The starting design was a 71-residue minibinder directed at a DUF5615 family PIN-like protein from the Terrabacteria group.

Target sequence: MLRLLSDENFNGDIVRGLFLRQPDLDLVRVQDVGLRKVDDQAILDWAANNERILLTHDRATMPDFAYERLARGEQMAGLFVVNDRMPVRQVIDELLLLIDCSEQPEWKGVVLYLPL

Starting design: NKEKRKQRVELMKKNAVGNPVQFGDVTIVYLPLEDEYLVLRKLKSGTVKKMYVDREELEDFLKLVKEGLEQ

Modelled complex:
Amino acid sequence: MLRLLSDENFNGDIVRGLFLRQPDLDLVRVQDVGLRKVDDQAILDWAANNERILLTHDRATMPDFAYERLARGEQMAGLFVVNDRMPVRQVIDELLLLIDCSEQPEWKGVVLYLPL
Amino acid sequence: NKEKRKQRVELMKKNAVGNPVQFGDVTIVYLPLEDEYLVLRKLKSGTVKKMYVDREELEDFLKLVKEGLEQ
Repeated sequence: MLRLLSDENFNGDIVRGLFLRQPDLDLVRVQDVGLRKVDDQAILDWAANNERILLTHDRATMPDFAYERLARGEQMAGLFVVNDRMPVRQVIDELLLLIDCSEQPEWKGVVLYLPL
Repeated sequence: NKEKRKQRVELMKKNAVGNPVQFGDVTIVYLPLEDEYLVLRKLKSGTVKKMYVDREELEDFLKLVKEGLEQ
């Protein structure tokens, strides 16, 4: 079971579809934990402190901030960068595969791009 | 089949950014999807400066440095 955090602009249809397929999913949204309109570095700090893998569509700036954390020796639970043009059903299938077939520690310090 | 699914997860991991290599205040991360290196330098202030260097450009740089050291 993975512990996930979705950023504010992450497609809500994906989140809803994940919960329909796996009702016990451990996913929280940035907006639900009081992080609305905070900058990307603050989101990454919160995710690291709460040991949650961050889901984002932002391939332009979020990965750079994650790499900067690694360069400073700071922890990161993981970052999944999901292409926003990817079909929602495919994203749900691939995320459920990761949730079912991997463990949280495997993603420490890892940036993963979807789709394959 | 659980084993086929786990094999697919291992394939997905190939797209992950590799482990960064660090020496001093410099970190180099290979970006396999872009076929480039991300070079990060940590300043004493804690600020991190970054640049992207394509594979060929890095090779040219290393050649020039080696020639300068051999002069």

The binder's first helix lay against target residues from Glu94 to Trp107 and against Leu116. The following loop formed a backbone hydrogen bond with Val111 in a target strand, while the binder's sheet covered the target helix bearing Asp64, Tyr67 and Ala71. All structures and binding outcomes described here were computed, not measured.

## Mutant 1

Glutamine was put in place of Val9, a first-helix residue touching target Leu97 and Cys101. The binder was expected to bind far less tightly, and the starting design remained the working design. No reliable complex emerged, plausibly because a polar amide suited this nonpolar patch poorly.

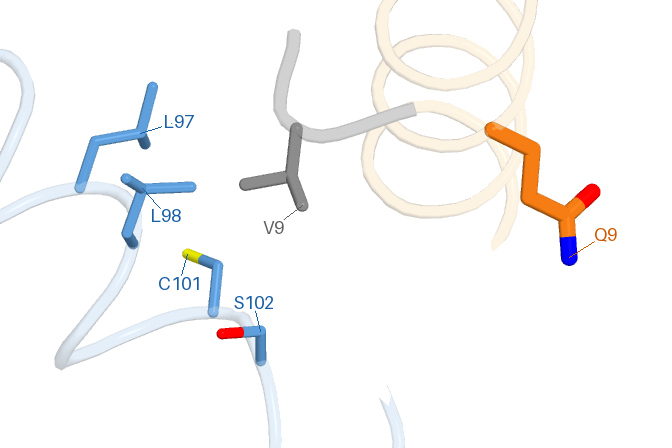
Glutamine in place of Val9, laid onto the earlier pose near target Leu97 and Cys101, with the old side chain gray, the new one orange and target residues blue. In every panel, a dashed line is a polar contact in that particular model; the discussion ignores those that don't recur across predictions.

## Mutant 2

Phenylalanine went in place of Arg5, which lay against target Leu97 and Cys101 and formed a salt bridge with Asp100. Predicted binding got worse. The mutant's placement was uncertain, but an uncharged ring could not have preserved the salt bridge.

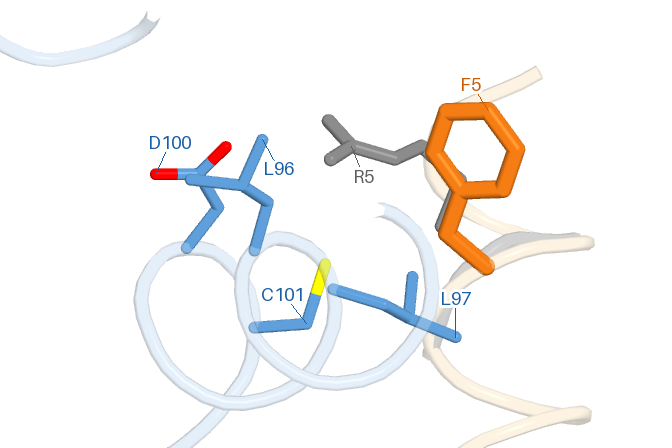
Phenylalanine in place of Arg5, with target Leu97, Asp100 and Cys101.

## Mutant 3

Arginine was introduced in place of Leu33, a loop residue resting on target Tyr113. The target was predicted to find this a tighter partner, and it became the working design. Arg33 retained Tyr113, while binder Met12 and Ala16 gained contact with target Leu112. Arginine can lie against an aromatic ring while keeping its charge solvated, which may have suited this loop.

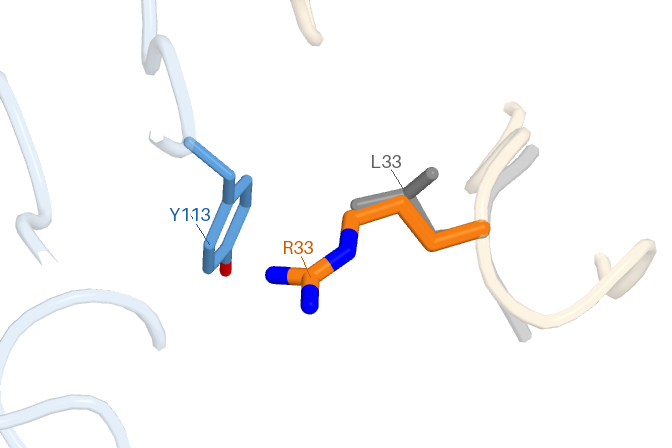
Arginine in place of Leu33, with target Tyr113.

## Mutant 4

This mutant combined lysine in place of Arg5, the partner of target Asp100, with alanine in place of Val48, a strand residue touching target Glu68, Ala71 and Arg72. The modelled interface was greatly weakened, and no dependable arrangement was found. Lysine's shorter reach, alanine's smaller surface, or both could have been responsible.

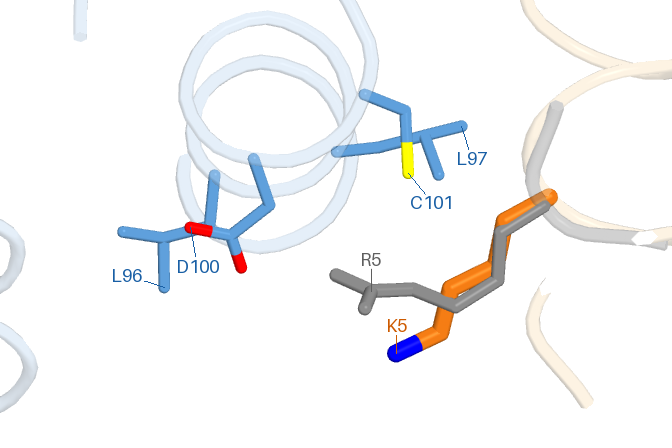
Lysine in place of Arg5, with target Leu97, Asp100 and Cys101.

## Mutant 5

Asparagine went in place of Leu40, which touched target Tyr67 and Ala71, and valine in place of Arg41, which had no consistent target contact. Relative to the working design, the mutant was predicted to bind worse. Asn40 reached only Ala71, and Val41 made no lasting contact. Binder Gln22, Lys42 and Val48 also lost contacts, suggesting that the sheet sat less snugly.

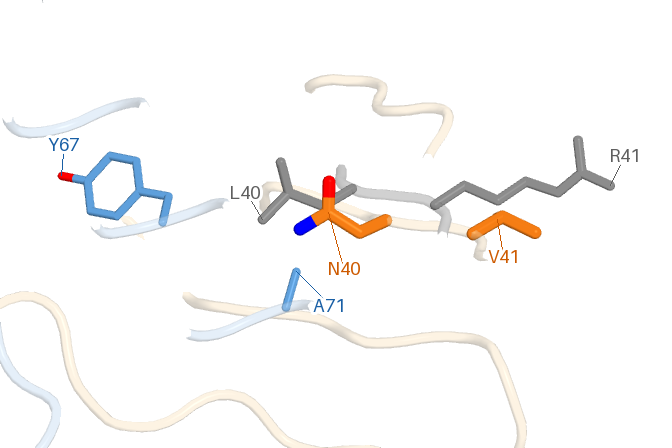
Asparagine in place of Leu40 and valine in place of Arg41, with target Tyr67 and Ala71.

## Mutant 6

Tryptophan was put in place of Lys13, which paired with target Glu106 and lay against Trp107, and valine in place of Leu38, which touched target Tyr67. The prediction was a much poorer binder with no well-defined position. Losing the salt bridge and shortening a nonpolar contact may each have contributed.

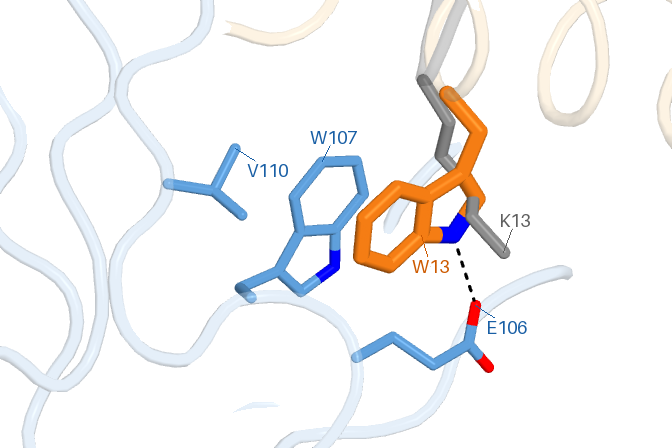
Tryptophan in place of Lys13, with target Glu106, Trp107 and Val110.

## Mutant 7

Tryptophan in place of Lys13 was next paired with methionine in place of Val9, altering the residues facing target Glu106 and Leu97, respectively. The binder was expected to bind far less tightly and could not be placed reliably. Tryptophan was common to this mutant and the previous one, but was not tested alone.

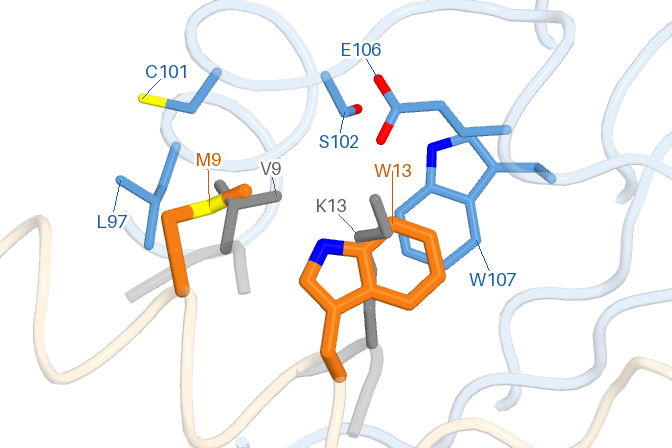
Methionine in place of Val9 and tryptophan in place of Lys13, with target Leu97, Cys101, Glu106 and Trp107.

## Mutant 8

Valine went in place of Thr27, which touched target Ala71, and tyrosine in place of Lys50, which formed a salt bridge with target Asp64. Predicted binding declined, and the complex was poorly defined. The missing charge pair was a plausible cause, although the two strand substitutions were not separated.

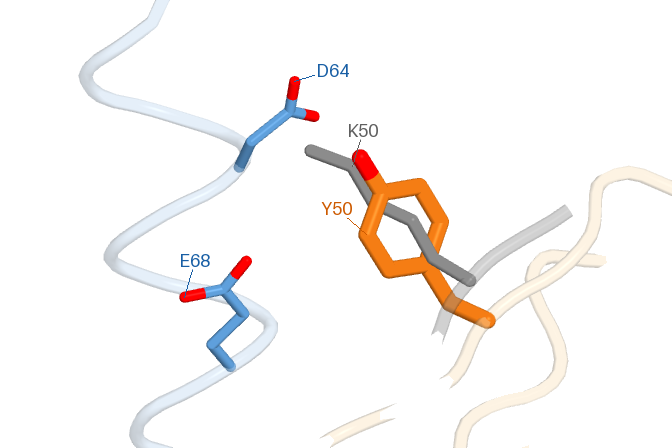
Tyrosine in place of Lys50, with target Asp64 and Glu68.

## Mutant 9

Tyrosine was introduced in place of Met12, which touched target Glu94, Leu98, Leu112 and Leu116. Tryptophan went in place of Val17, which touched target Tyr67 and made the backbone bond to Val111. The target was predicted to find this a looser partner. Tyr12 added a hydrogen bond to Glu94 and contact with Leu114, and Trp17 reached Leu70. However, the backbone bond disappeared, as did binder Ala16's contact with Leu112, suggesting that the bulky rings had displaced the loop.

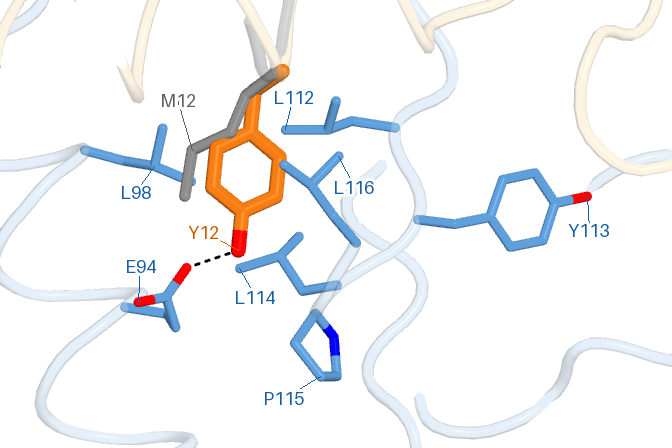
Tyrosine in place of Met12, with target Glu94, Leu98, Leu112, Leu114 and Leu116.

## Mutant 10

Glutamine alone was put in place of Val17, beside target Tyr67 and Val111. The modelled interface weakened. Gln17 kept the backbone bond and added a hydrogen bond to Tyr67, while binder Met12 lost target Leu112. The contacts did not clearly explain the decline, though a compact nonpolar residue may have fitted best.

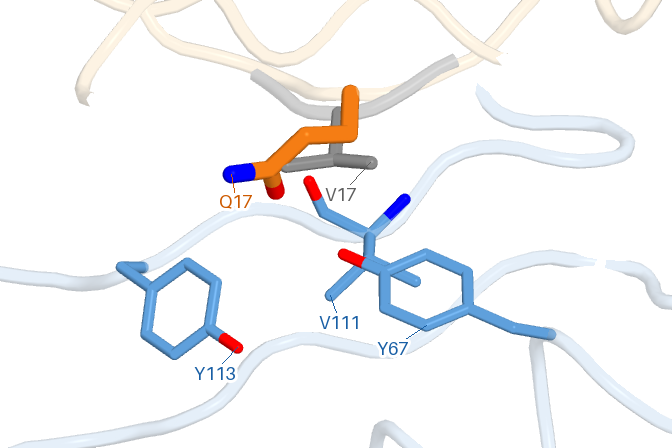
Glutamine in place of Val17, with target Tyr67, Val111 and Tyr113.

## Mutant 11

Isoleucine went in place of Arg5, the partner of target Asp100, and glycine in place of Met12, which sat among target Leu98, Leu112 and Leu116. The mutant was predicted to bind worse than the working design, with no trustworthy orientation. It lacked both a charge pair and a nonpolar anchor, and glycine may also have destabilized the helix.

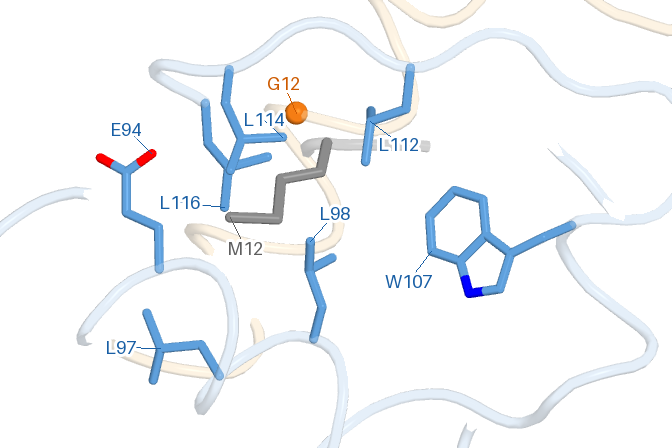
Glycine in place of Met12, with target Glu94, Leu98, Leu112 and Leu116.

## Mutant 12

Alanine was put in place of Lys13, which contacted target Glu106 and Trp107. This was predicted to leave a much poorer binder, and no credible complex was obtained. Together with the tryptophan mutants, it suggested a need for a long, positively charged side chain here.

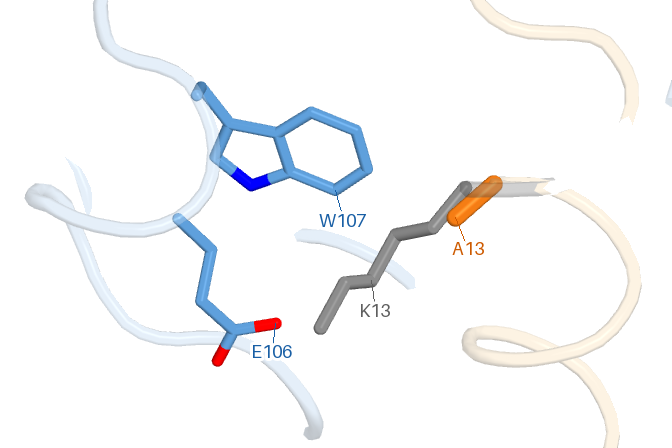
Alanine in place of Lys13, with target Glu106 and Trp107.

## Mutant 13

Isoleucine went in place of Val9, beside target Leu97 and Cys101, and tyrosine in place of Val48, beside target Glu68, Ala71 and Arg72. The binder was expected to bind about as tightly, and neither substitution was kept. Ile9 additionally reached Leu98 and Ser102, while Tyr48 retained valine's partners. Both sites apparently accepted more bulk, although opposing effects could have cancelled.

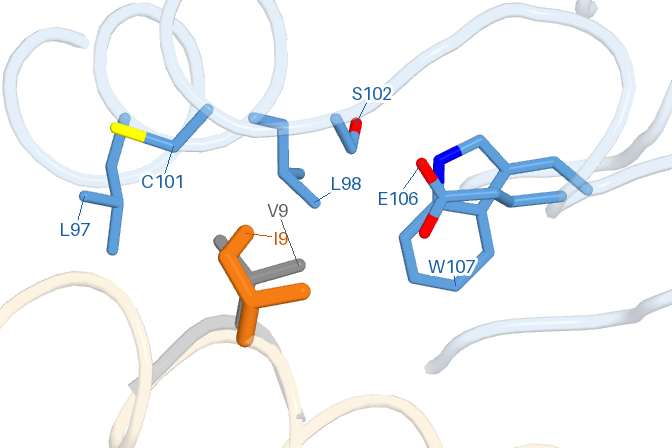
Isoleucine in place of Val9, with target Leu97, Leu98, Cys101 and Ser102.

## Mutant 14

Isoleucine was introduced in place of Arg8, a helix residue that formed a salt bridge with target Glu94 and touched Leu97 and Leu116. Predicted binding got worse. The binder's position was unresolved, but isoleucine could not have supplied a charge for Glu94.

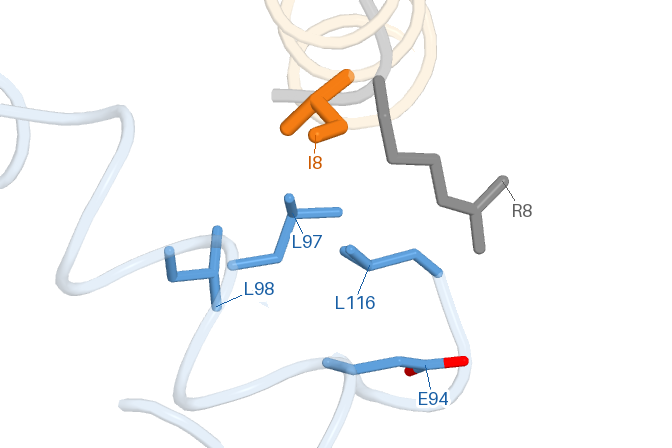
Isoleucine in place of Arg8, with target Glu94, Leu97 and Leu116.

## Mutant 15

Lysine was then tried in place of Arg8, preserving the positive charge facing target Glu94. The target was predicted to find this a looser partner. Lys8 kept Leu97 but lost the salt bridge and Leu116, which binder Asn15 now touched. Arginine's reach and broad guanidinium group therefore seemed to matter beyond charge alone.

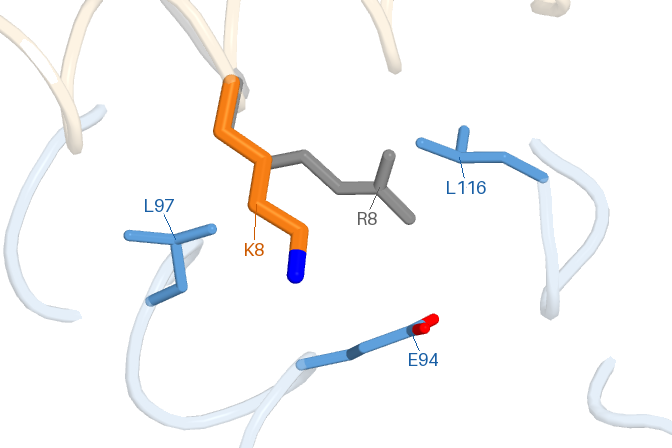
Lysine in place of Arg8, with target Glu94, Leu97 and Leu116.

## Mutant 16

Lysine went in place of Gln22, which hydrogen-bonded to the backbone of target Leu70, and phenylalanine in place of Val29, a strand residue without a persistent target contact. The modelled interface was greatly strengthened, and this became the working design. Lys22 preserved the hydrogen bond, and Phe29 settled against target Tyr67 and Leu70. Binder Leu40 gained target Glu68, while Leu31 lost Tyr67 and Met12 lost Leu112. The ring may have filled an empty nonpolar space, and lysine may have complemented the helix's carbonyl-rich end, but neither was tested alone.

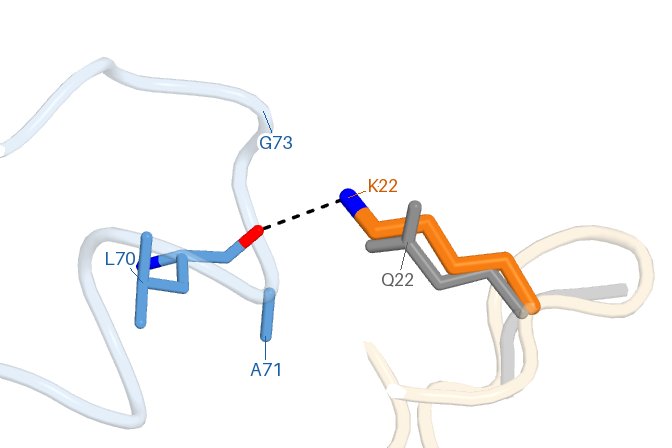
Lysine in place of Gln22, with target Leu70, Ala71 and Gly73.

## Mutant 17

Lysine was put in place of Gly18, a loop residue that only grazed target Gly109, and valine in place of Arg41, which lacked a regular target partner. The mutant was predicted to bind better, and both substitutions entered the working design. Lys18 lay against target Val110, whereas Val41 made no lasting contact. Lysine's aliphatic stem may have added useful surface, though valine could have helped indirectly by favoring the strand.

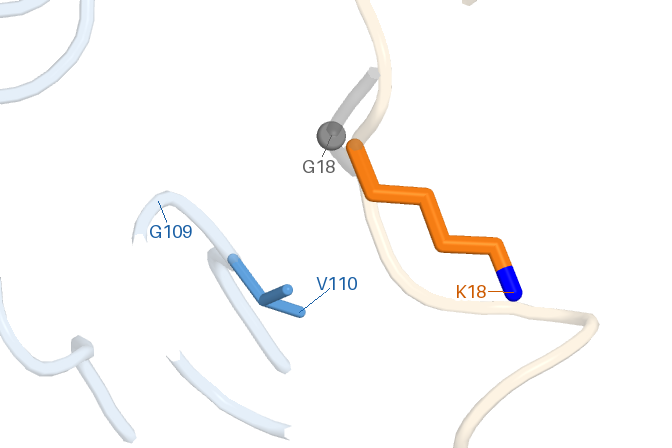
Lysine in place of Gly18, with target Gly109 and Val110.

## Mutant 18

Asparagine alone went in place of Leu40, which now touched target Tyr67, Glu68 and Ala71. This was predicted to leave a poorer binder. Asn40 retained only Ala71, and binder Lys18 and Val48 lost their contacts, although Asn19 gained a backbone bond to target Gly109. As in mutant 5, a small polar residue seemed unable to cover the target helix as leucine had.

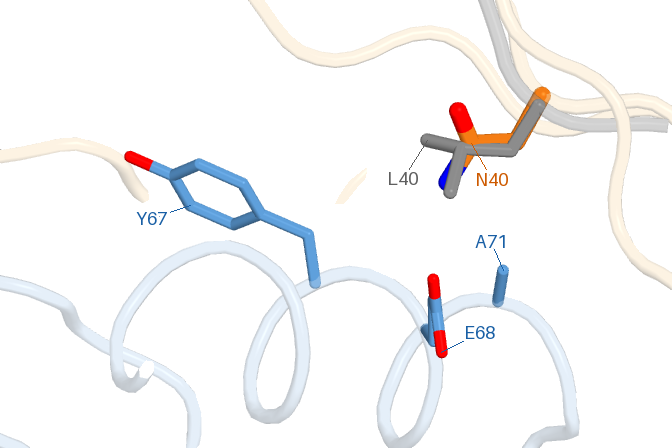
Asparagine in place of Leu40, with target Tyr67, Glu68 and Ala71.

## Mutant 19

Isoleucine was put in place of Val48, which touched target Glu68 and Arg72. The binder was expected to bind about as tightly, so valine was retained. Ile48 kept both partners, while binder Leu40 lost Glu68 and Tyr52 lost its hydrogen bond to target Asp64. The extra carbon apparently offered no net benefit.

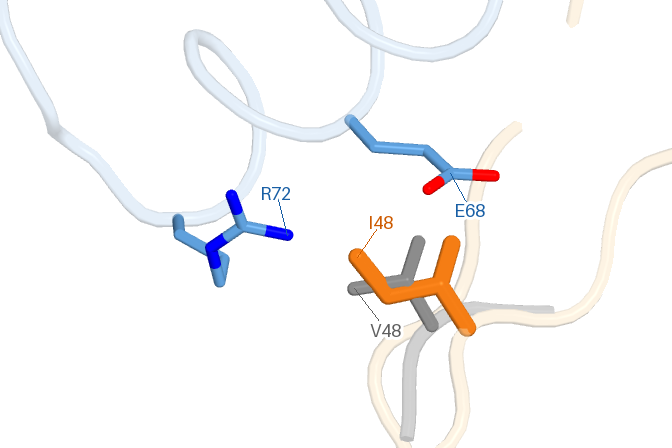
Isoleucine in place of Val48, with target Glu68 and Arg72.

## The resulting design

The best design was mutant 17, which carried Lys18, Lys22, Phe29, Arg33 and Val41. It was predicted to bind far better than the starting design, through a confidently modelled interface in which Arg33 also hydrogen-bonded to the backbone of target Pro115.

Final sequence: NKEKRKQRVELMKKNAVKNPVKFGDVTIFYLPREDEYLVLVKLKSGTVKKMYVDREELEDFLKLVKEGLEQ

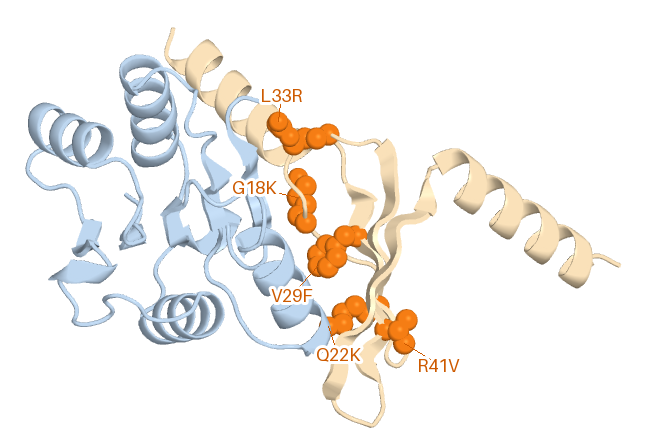
The whole final complex, with the target pale blue, the binder pale orange and side chains differing from the start as orange spheres.

On the binder's first helix, the predictions favored Arg8 facing target Glu94, Lys13 facing Glu106 and Trp107, and Arg5 facing Asp100. Between these charges, they favored valine or isoleucine at position 9 and methionine at 12 against the target's leucines. In the loops, they favored a compact Val17 with its backbone bond to target Val111, and Arg33 against Tyr113.

On the sheet, the favored arrangement placed nonpolar Phe29, Leu38 and Leu40 around target Tyr67, with Lys22 at Leu70's backbone and Lys50 at Asp64. Support for positions 18, 22, 29, 38, 41 and 50 came only from paired substitutions, and position 48 tolerated larger residues. The predictions argued against removing the salt bridges, exchanging Arg8 for lysine, or putting polar amides at positions 9, 17 and 40. Additional contacts alone did not ensure better predicted binding.